Minibinder mutations against bacterial aspartate 1-decarboxylase

The binder covers a patch of strands and loops on bacterial aspartate 1-decarboxylase, a surface where small hydrophobic and polar side chains lie among several acidic ones.

The target sequence is: MLRTLMTSKIHRATVTQADLHYVGSVTIDPVLTEAAGLVEHEQVTIVDIANGHRLTTYVIAGERGSGVIGINGAAAHLVSPGDLVIIMAYGQLDAAEVASHQPRVVHVDEDNRIVAIGEDGAQPVPGMPDQIDGRTSHGLR

The starting binder, 65 residues long, is: SREERELRARLAEQSQVLLRSGRREAEERMPPEEQEQAVRNFEETFQEYRAKRIERLRERLRAAQ

Predicted complex (target, then binder):
């Protein structure tokens, strides 16, 4: 049986830009995505803490070291610059993978600089099976 | 306050980086007739971003009184 588990999270990052005219995606500083174990084009779910909106999109690489979190395309109707967001990826794991699974959680400050990795003390995401059609993600990387 | 001055300095530096990146991205991905509007949109988004960052700091400082 495959189970869908959260594999990666960037917790409470600040949205730095939003643009309706770009292709639907999220632009993320590679410093953050690499720390979270995310790859370019990976599917992510984004929750906006300010308004509760939730969207699914894919990652494109922004400028390294910039702290960019850019919401592109129609999703920019849902998320405003300056909002805090949670960015999550999910994967489908078999029983052996579930038994040893440790999600990768990146905590950032208001400048989107990393302050901790692997601490999930704020709000672990419960299994929410309808959020992302999972990728089998555990040949990560 | 010292905290606000420090935040404004970091935001000024960050905004320069982000605006240059956004202008380059518009030049690479958009027709010329759309590029000027895209740059204005980036400037507005960065103003909104900075305003929210400063307001959030001010709220924290008031709550600490």
């Amino acid at each position: 049986m495959l189970r869908t588990l959260m594999t990666s999270k960037i917790h409470r990052a600040t949205v730095t830009q939003a643009d309706l005219h770009y292709v639907g995606s999220v632009t993320i500083d590679p410093v953050l995505t690499e720390a979270a174990g995310l790859v370019e084009h990976e599917q992510v779910t984004i929750v906006d803490i300010a308004n509760g909106h939730r969207l699914t999109t894919y990652v494109i690489a922004g400028e390294r070291g910039s702290g960019v979190i850019g919401i592109n395309g129609a999703a920019a109707h849902l998320v405003s610059p300056g909002d805090l967001v949670i960015i999550m990826a999910y994967g489908q794991l078999d029983a052996a993978e579930v038994a040893s699974h440790q999600p990768r959680v990146v905590h950032v400050d208001e400048d989107n600089r990393i302050v901790a990795i692997g601490e999930d003390g704020a709000q672990p995401v419960p299994g929410m099976p309808d959020q992302i059609d999972g990728r089998t993600s555990h040949g990560l990387r | 306050s010292r905290e606000e001055r420090e935040l404004r300095a970091r935001l000024a530096e960050q905004s320069q980086v982000l605006l240059r990146s956004g202008r380059r991205e518009a030049e690479e991905r958009m027709p010329p007739e759309e590029q000027e509007q895209a740059v204005r949109n980036f400037e507005e988004t960065f103003q909104e971003y900075r305003a929210k960052r400063i307001e959030r700091l001010r709220e924290r400082l008031r709550a600490a009184q």

Two helices joined by a loop form the binder's side of the interface. Helix 1 lies against the target's Thr16, Tyr22, Glu63 and Val68, while helix 2 passes over Gln17 and Pro81 and reaches Asp83, Glu110 and Asp111. All structures and binding changes here are computational predictions, not experimental observations. Each mutant is made from, and compared with, the best design so far, called the parent.

Mutant 1. T45K replaces a helix 2 threonine that rests against the target's Gln17 and Pro81. It would seem that the mutation leaves predicted affinity far lower, and the parent stays. No reliable bound structure emerges, perhaps because a long, charged lysine cannot reproduce threonine's close fit.

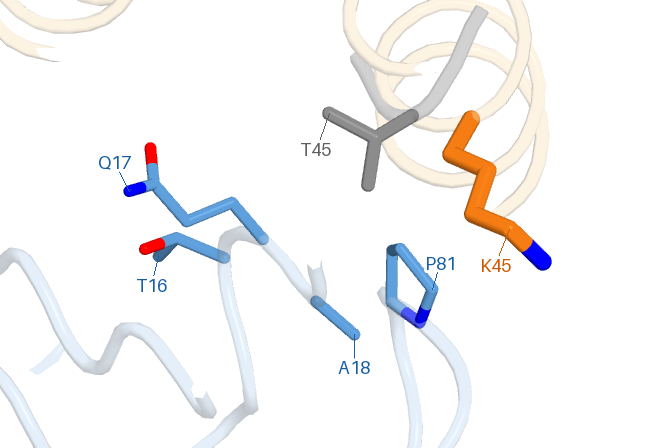
T45K is shown near target Gln17, Ala18 and Pro81, with the old side chain gray, the new one orange and target residues blue. Dashes in these pictures mark polar contacts in a single prediction; the text follows the consensus of the predictions, so the two can differ.

Mutant 2. R29I changes a helix 1 arginine that lies against the target's Ile60. Introduced into this binder, it is a large setback for predicted binding and is dropped. The binder's placement becomes uncertain. Isoleucine may lack the reach and polar tip this position needs.

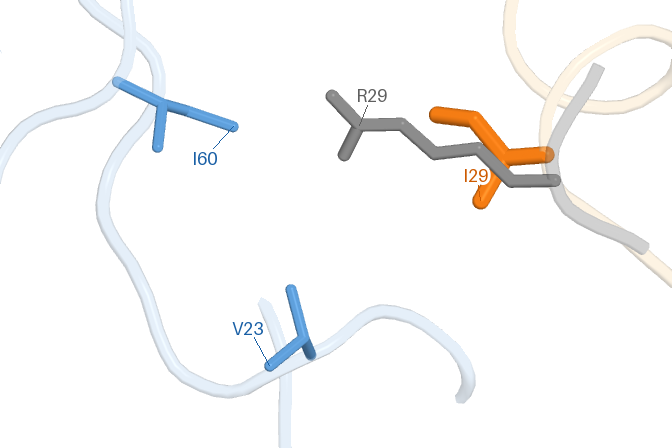
R29I is overlaid on the parent's pose beside target Val23 and Ile60.

Mutant 3. R53Y alters a helix 2 arginine that forms salt bridges with the target's Glu110 and Asp111 and hydrogen bonds to the Glu110 backbone. For this variant, the interface is predicted to bind far worse, so Arg53 stays. The complex cannot be modelled reliably, probably because neutral tyrosine cannot pair with the acidic loop as arginine does.

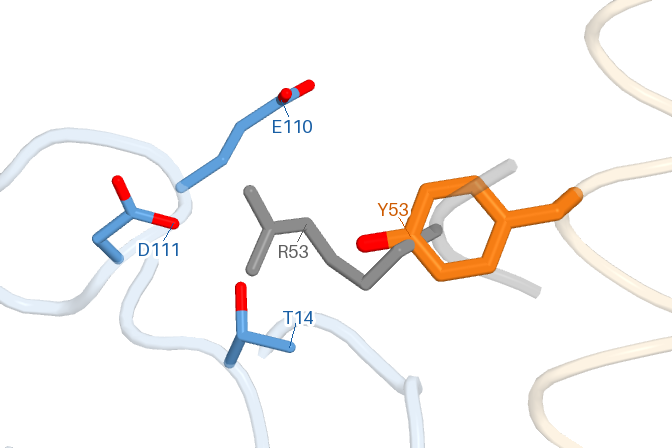
R53Y is overlaid on the parent's pose near target Thr14, Glu110 and Asp111.

Mutant 4. R24S shortens a helix 1 residue that forms a salt bridge with the target's Glu63. As a result, computed affinity decreases sharply, and the parent is kept. No dependable binding arrangement is found. Serine presumably has neither the length nor the charge to engage the glutamate.

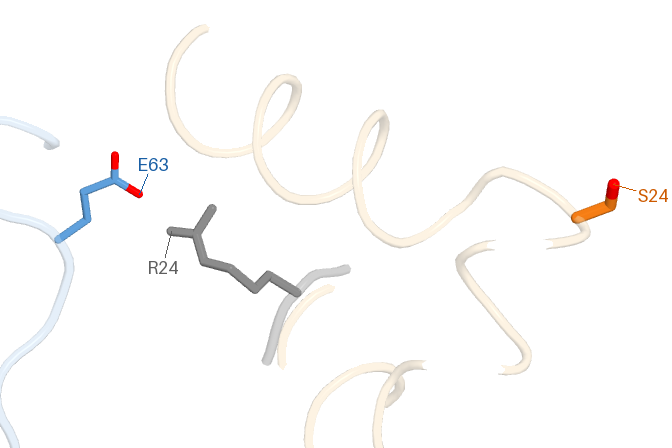
R24S is overlaid on the parent's pose next to target Glu63.

Mutant 5. S21A removes a helix 1 hydroxyl that hydrogen bonds to the target's Glu63. It would seem that this leaves predicted affinity much higher, and the mutant becomes the parent. Ala21 sits against Glu63, and binder Gln14 gains a hydrogen bond to the target's Ser66 backbone, while binder Leu18 and Met30 lose touch with target Thr16 and Tyr22, respectively. Alanine favors a helix and has no hydroxyl to strip of water, which may outweigh the lost bond.

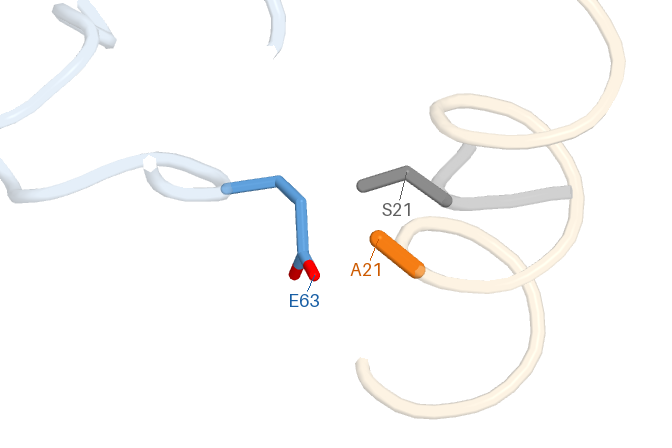
S21A is shown beside target Glu63.

Mutant 6. R29K exchanges the helix 1 arginine, which in this parent touches and hydrogen bonds to the target's Tyr22. In this binder, the mutation is a setback for modelled binding and is not kept. Lys29 finds no lasting partner, although binder Asn41 gains a hydrogen bond to target His21. Positive charge alone seems insufficient without arginine's flat guanidinium group.

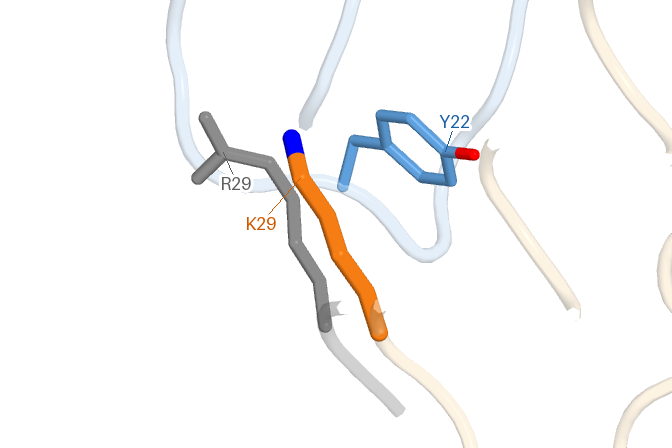
R29K is shown beside target Tyr22.

Mutant 7. L18N replaces a helix 1 leucine that nestles against the target's Ser66 and Val68. The variant is expected to bind far worse, and the parent stands. Asn18 keeps only the Val68 contact, and binder Arg29 loses its hydrogen bond to target Tyr22, though other contacts form. A polar amide is probably a poor match for the valine surface.

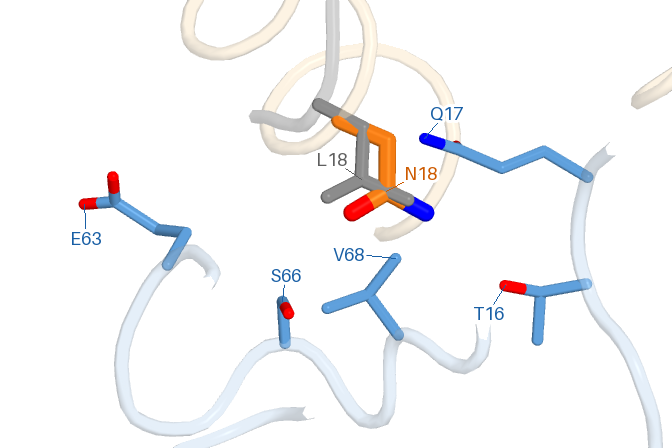
L18N is shown among target Thr16, Ser66 and Val68.

Mutant 8. L18F puts an aromatic ring in place of the same leucine, over target Ser66 and Val68. As a result, predicted affinity decreases steeply, so Leu18 stays. Phe18 touches both residues and adds target Thr16, while binder Gln14 loses its bond to the Ser66 backbone. The contacts do not explain so large a loss, but both substitutions suggest that leucine's shape matters alongside its hydrophobicity.

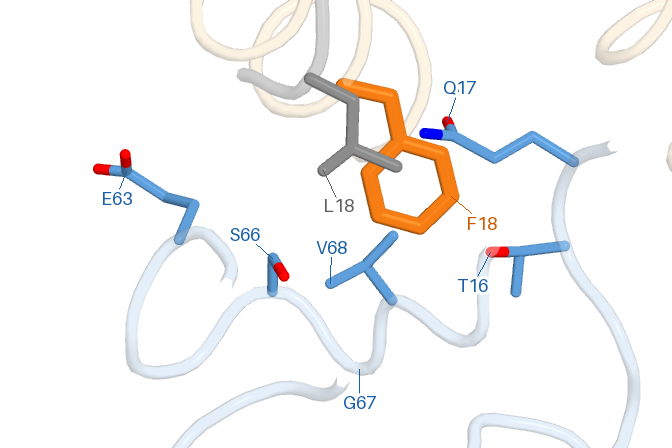
L18F is shown among target Thr16, Ser66, Gly67 and Val68.

Mutant 9. A21N places an amide where the helix 1 alanine meets the target's Glu63. The mutation appears to leave computed affinity lower and is set aside. Asn21 still touches Glu63 and hydrogen bonds to its backbone, but binder Gln14 loses its bond to target Ser66. As with serine, a hydrogen bond here may not repay the cost of accommodating a polar group.

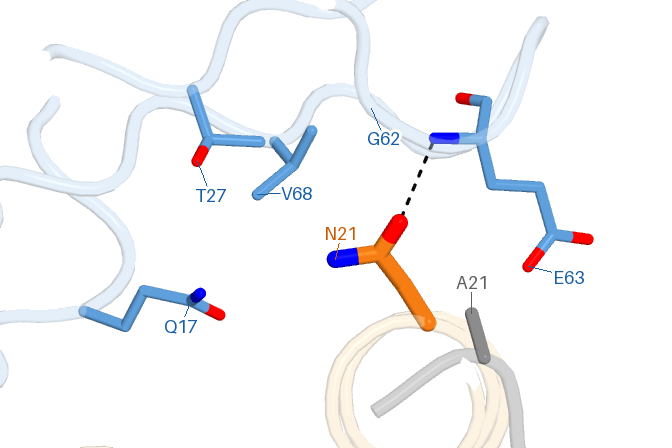
A21N is shown near target Gly62, Glu63 and Val68.

Mutant 10. F42Q changes a helix 2 phenylalanine that leans on the target's Gln17. Introduced here, it is a major setback for predicted binding, and Phe42 is retained. The mutant has no well-defined position on the target. The ring likely offers a broad packing surface that flexible, polar glutamine cannot.

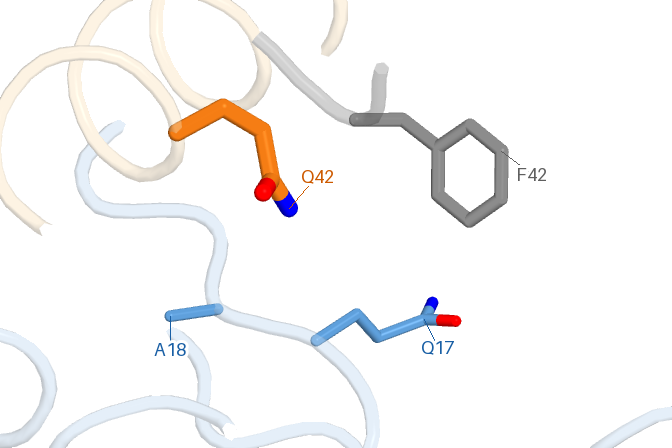
F42Q is overlaid on the parent's pose by target Gln17 and Ala18.

Mutant 11. M30Y replaces a methionine in the binder's loop that has no persistent target contact in this parent. For this variant, the modelled interface binds better, and M30Y is carried forward with S21A. Tyr30 hydrogen bonds to the target's Asp19, plausibly anchoring the loop. Helix 1 contacts also shift: Leu18 regains target Thr16 and Glu25 bonds to target Gln17, while Gln14 and Arg29 give up their hydrogen bonds to target Ser66 and Tyr22.

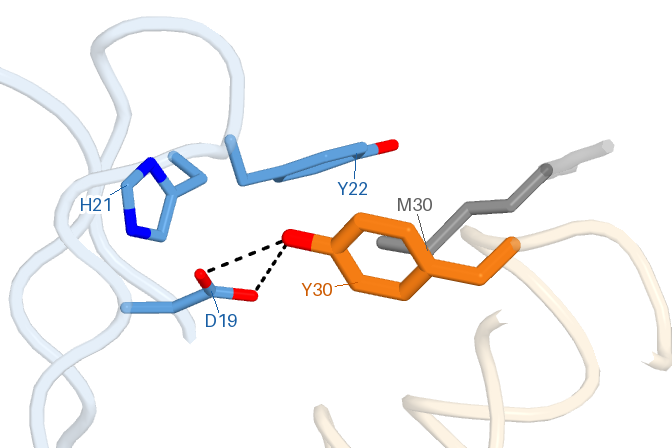
M30Y is shown with target Asp19, His21 and Tyr22.

Mutant 12. Y30A trims that loop tyrosine, hydrogen bonded to target Asp19, to a methyl group. As a result, expected affinity decreases greatly, and Tyr30 stays. No trustworthy complex is obtained, which fits the idea that the loop needs a side chain long enough to reach the target.

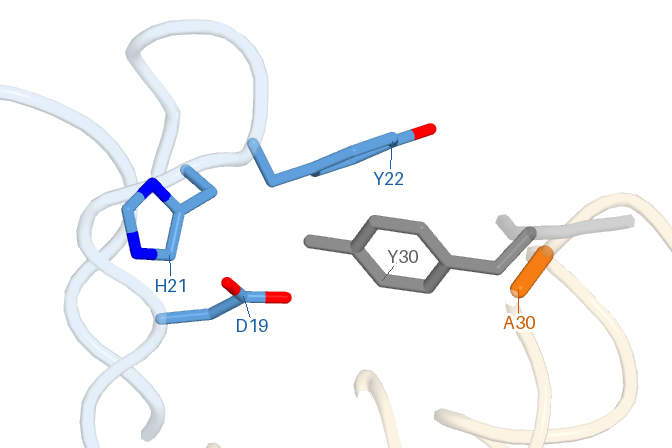
Y30A is overlaid on the parent's pose with target Asp19, His21 and Tyr22.

Mutant 13. T45V swaps a hydroxyl for a methyl on helix 2, where threonine now touches the target's Gln17, Ala18 and Pro81. It would seem that the swap leaves predicted affinity far lower, so the parent is unchanged. The binder cannot be placed with certainty. Since valine nearly matches threonine in shape, and lysine also fares badly, the position probably needs a compact side chain with a hydroxyl.

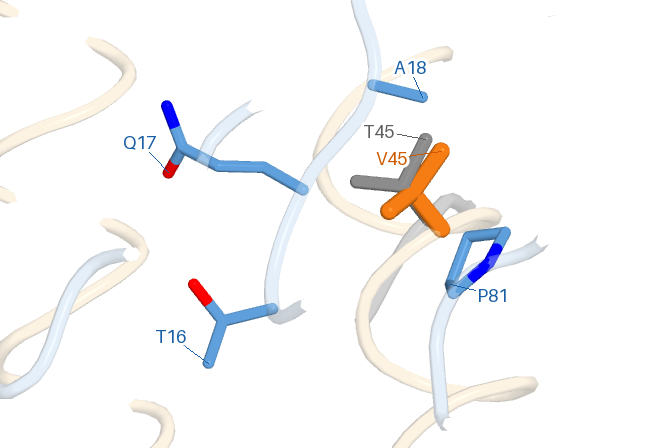
T45V is shown near target Gln17, Ala18 and Pro81.

Mutant 14. R29Q changes the helix 1 arginine, which now forms a salt bridge with the target's Asp19, lies against Tyr22 and hydrogen bonds to Thr27 and Asn72. In this binder, the mutation is a setback for computed binding and is dropped. Gln29 holds none of these contacts, although binder Glu25 picks up a hydrogen bond to Tyr22. A shorter, neutral amide apparently cannot span the same partners.

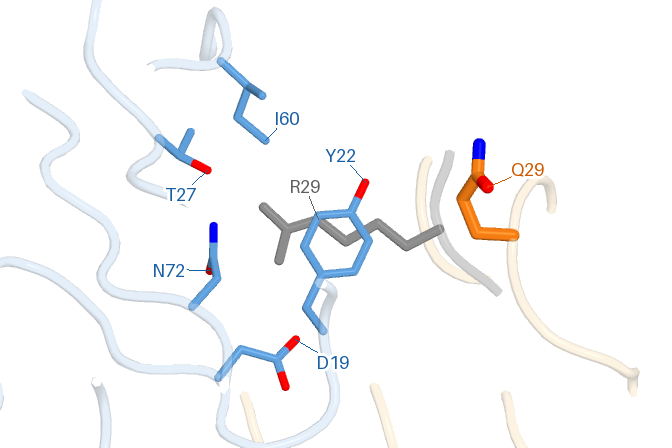
R29Q is shown among target Asp19, Tyr22, Thr27 and Asn72.

Mutant 15. A21M lengthens the helix 1 side chain that abuts the target's Glu63. For this variant, the interface is predicted to bind much worse, and the parent is retained. The bound arrangement is unresolved. Methionine is nonpolar and suits a helix, so its size is the likely problem.

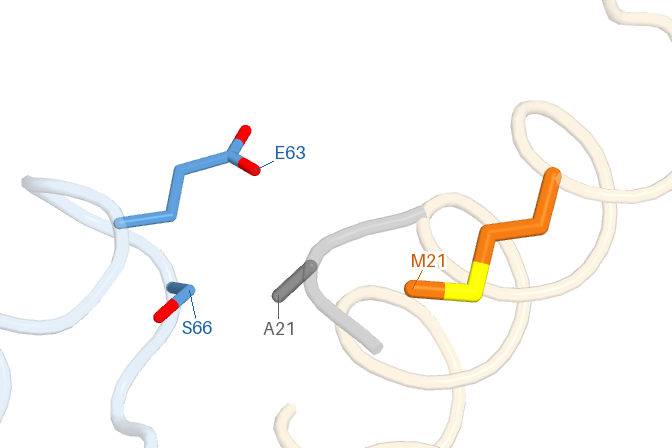
A21M is overlaid on the parent's pose beside target Glu63 and Ser66.

Mutant 16. A21Y sets a phenol ring at the same alanine's contact with target Glu63. As a result, modelled affinity decreases sharply, and Ala21 stays. No credible placement emerges. Together with serine, asparagine and methionine, this suggests that the helix runs close to the target here and is best served by a methyl group.

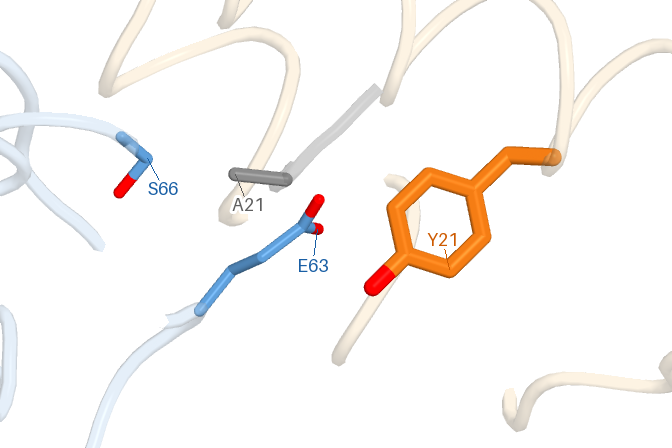
A21Y is overlaid on the parent's pose beside target Glu63 and Ser66.

Mutant 17. F46I replaces a helix 2 phenylalanine that only grazes the target's Thr16. The mutation appears to leave predicted affinity higher, and this mutant becomes the parent. Ile46 merely brushes target Thr16 and Gln17, but binder Tyr30 now presses against target Asp19, and binder Thr45 hydrogen bonds to the target's Ala18 backbone. Binder Glu25 loses its bond to Gln17. The benefit is probably indirect, with the smaller side chain letting nearby residues settle onto the target.

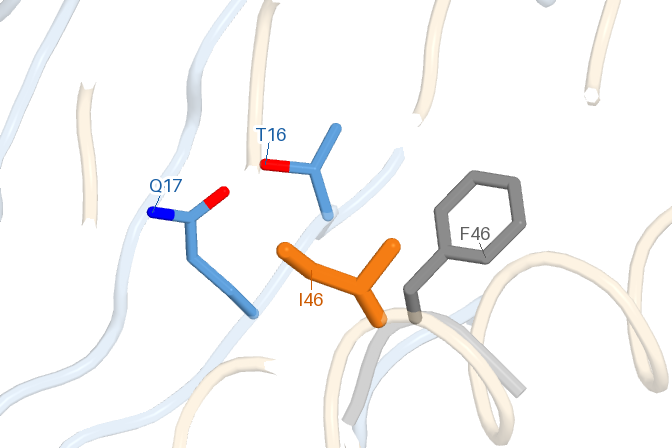
F46I is shown beside target Thr16 and Gln17.

Mutant 18. R29F substitutes a ring for the helix 1 arginine that links the target's Asp19, Tyr22, Thr27 and Asn72. Introduced into this binder, it is a severe setback for predicted binding and is not kept. No convincing complex results. Phenylalanine could in principle stack with tyrosine, but it offers no charge or hydrogen bonds, a likely shortcoming shared with isoleucine.

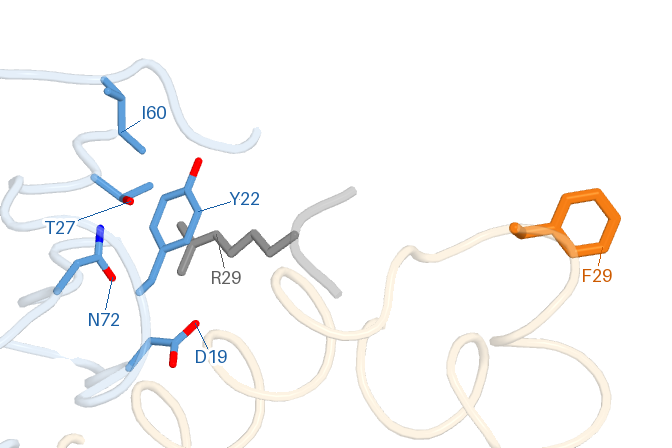
R29F is overlaid on the parent's pose among target Asp19, Tyr22, Thr27 and Asn72.

Mutant 19. Y49L changes a helix 2 tyrosine that covers the target's Thr14, Thr16, Pro81 and Gly82. For this variant, the interface is computed to bind far worse, so Tyr49 stays. Where the mutant would sit is unclear. Leucine is probably too short, and not flat enough, to cover the same patch.

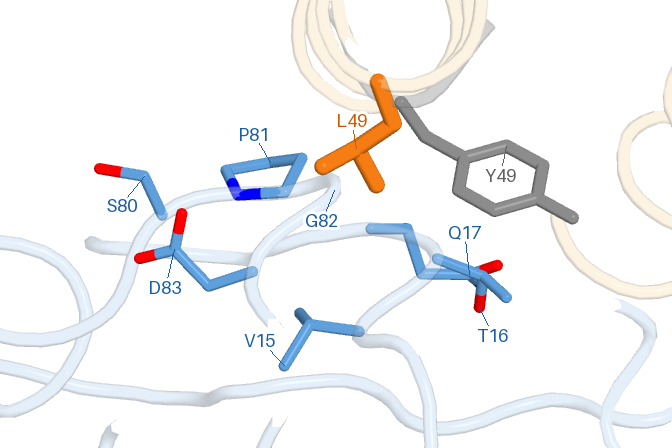
Y49L is overlaid on the parent's pose near target Thr16, Pro81 and Gly82.

The best design overall is mutant 17, carrying S21A/M30Y/F46I. It is predicted to bind far better than the starting binder, and its interface is modelled with confidence.

Its sequence is: SREERELRARLAEQSQVLLRAGRREAEERYPPEEQEQAVRNFEETIQEYRAKRIERLRERLRAAQ

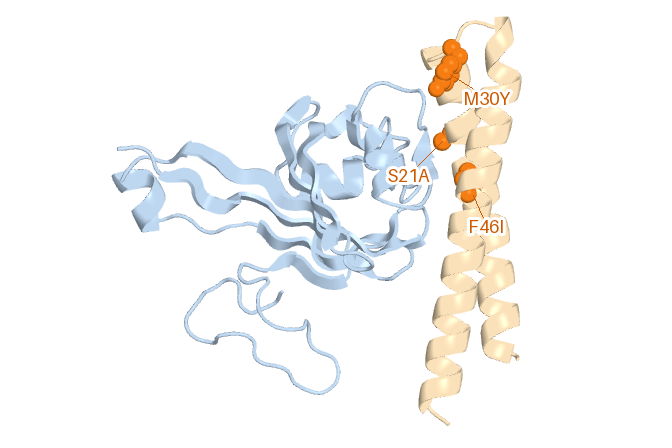
The whole final complex is shown with the target pale blue, the binder pale orange and the S21A/M30Y/F46I side chains as orange spheres.

The predictions favor a binder that meets this target's acidic residues with arginine: Arg24 at Glu63, Arg53 at Glu110 and Asp111, and Arg29 among Asp19, Tyr22, Thr27 and Asn72. Binder Arg10, Lys52 and Arg60 add salt bridges whose importance is untested. For packing, the predictions favor binder Leu18 against target Val68, with the aromatic binder residues Phe42 over Gln17 and Tyr49 across Thr16 and Pro81. They also favor hydroxyl-bearing side chains at binder Tyr30 and Thr45, which reach the target's Asp19 and the Ala18 backbone. Binder position 21 does best as alanine, and position 46 does better as isoleucine than as phenylalanine.

The changes to avoid in the binder, on these predictions, are polar or bulky residues at 21, loss of the rings at 30, 42 and 49, and replacement of the arginines at 24, 29 and 53. Even substitutions that look conservative, such as R29K, L18F and T45V, are expected to weaken binding.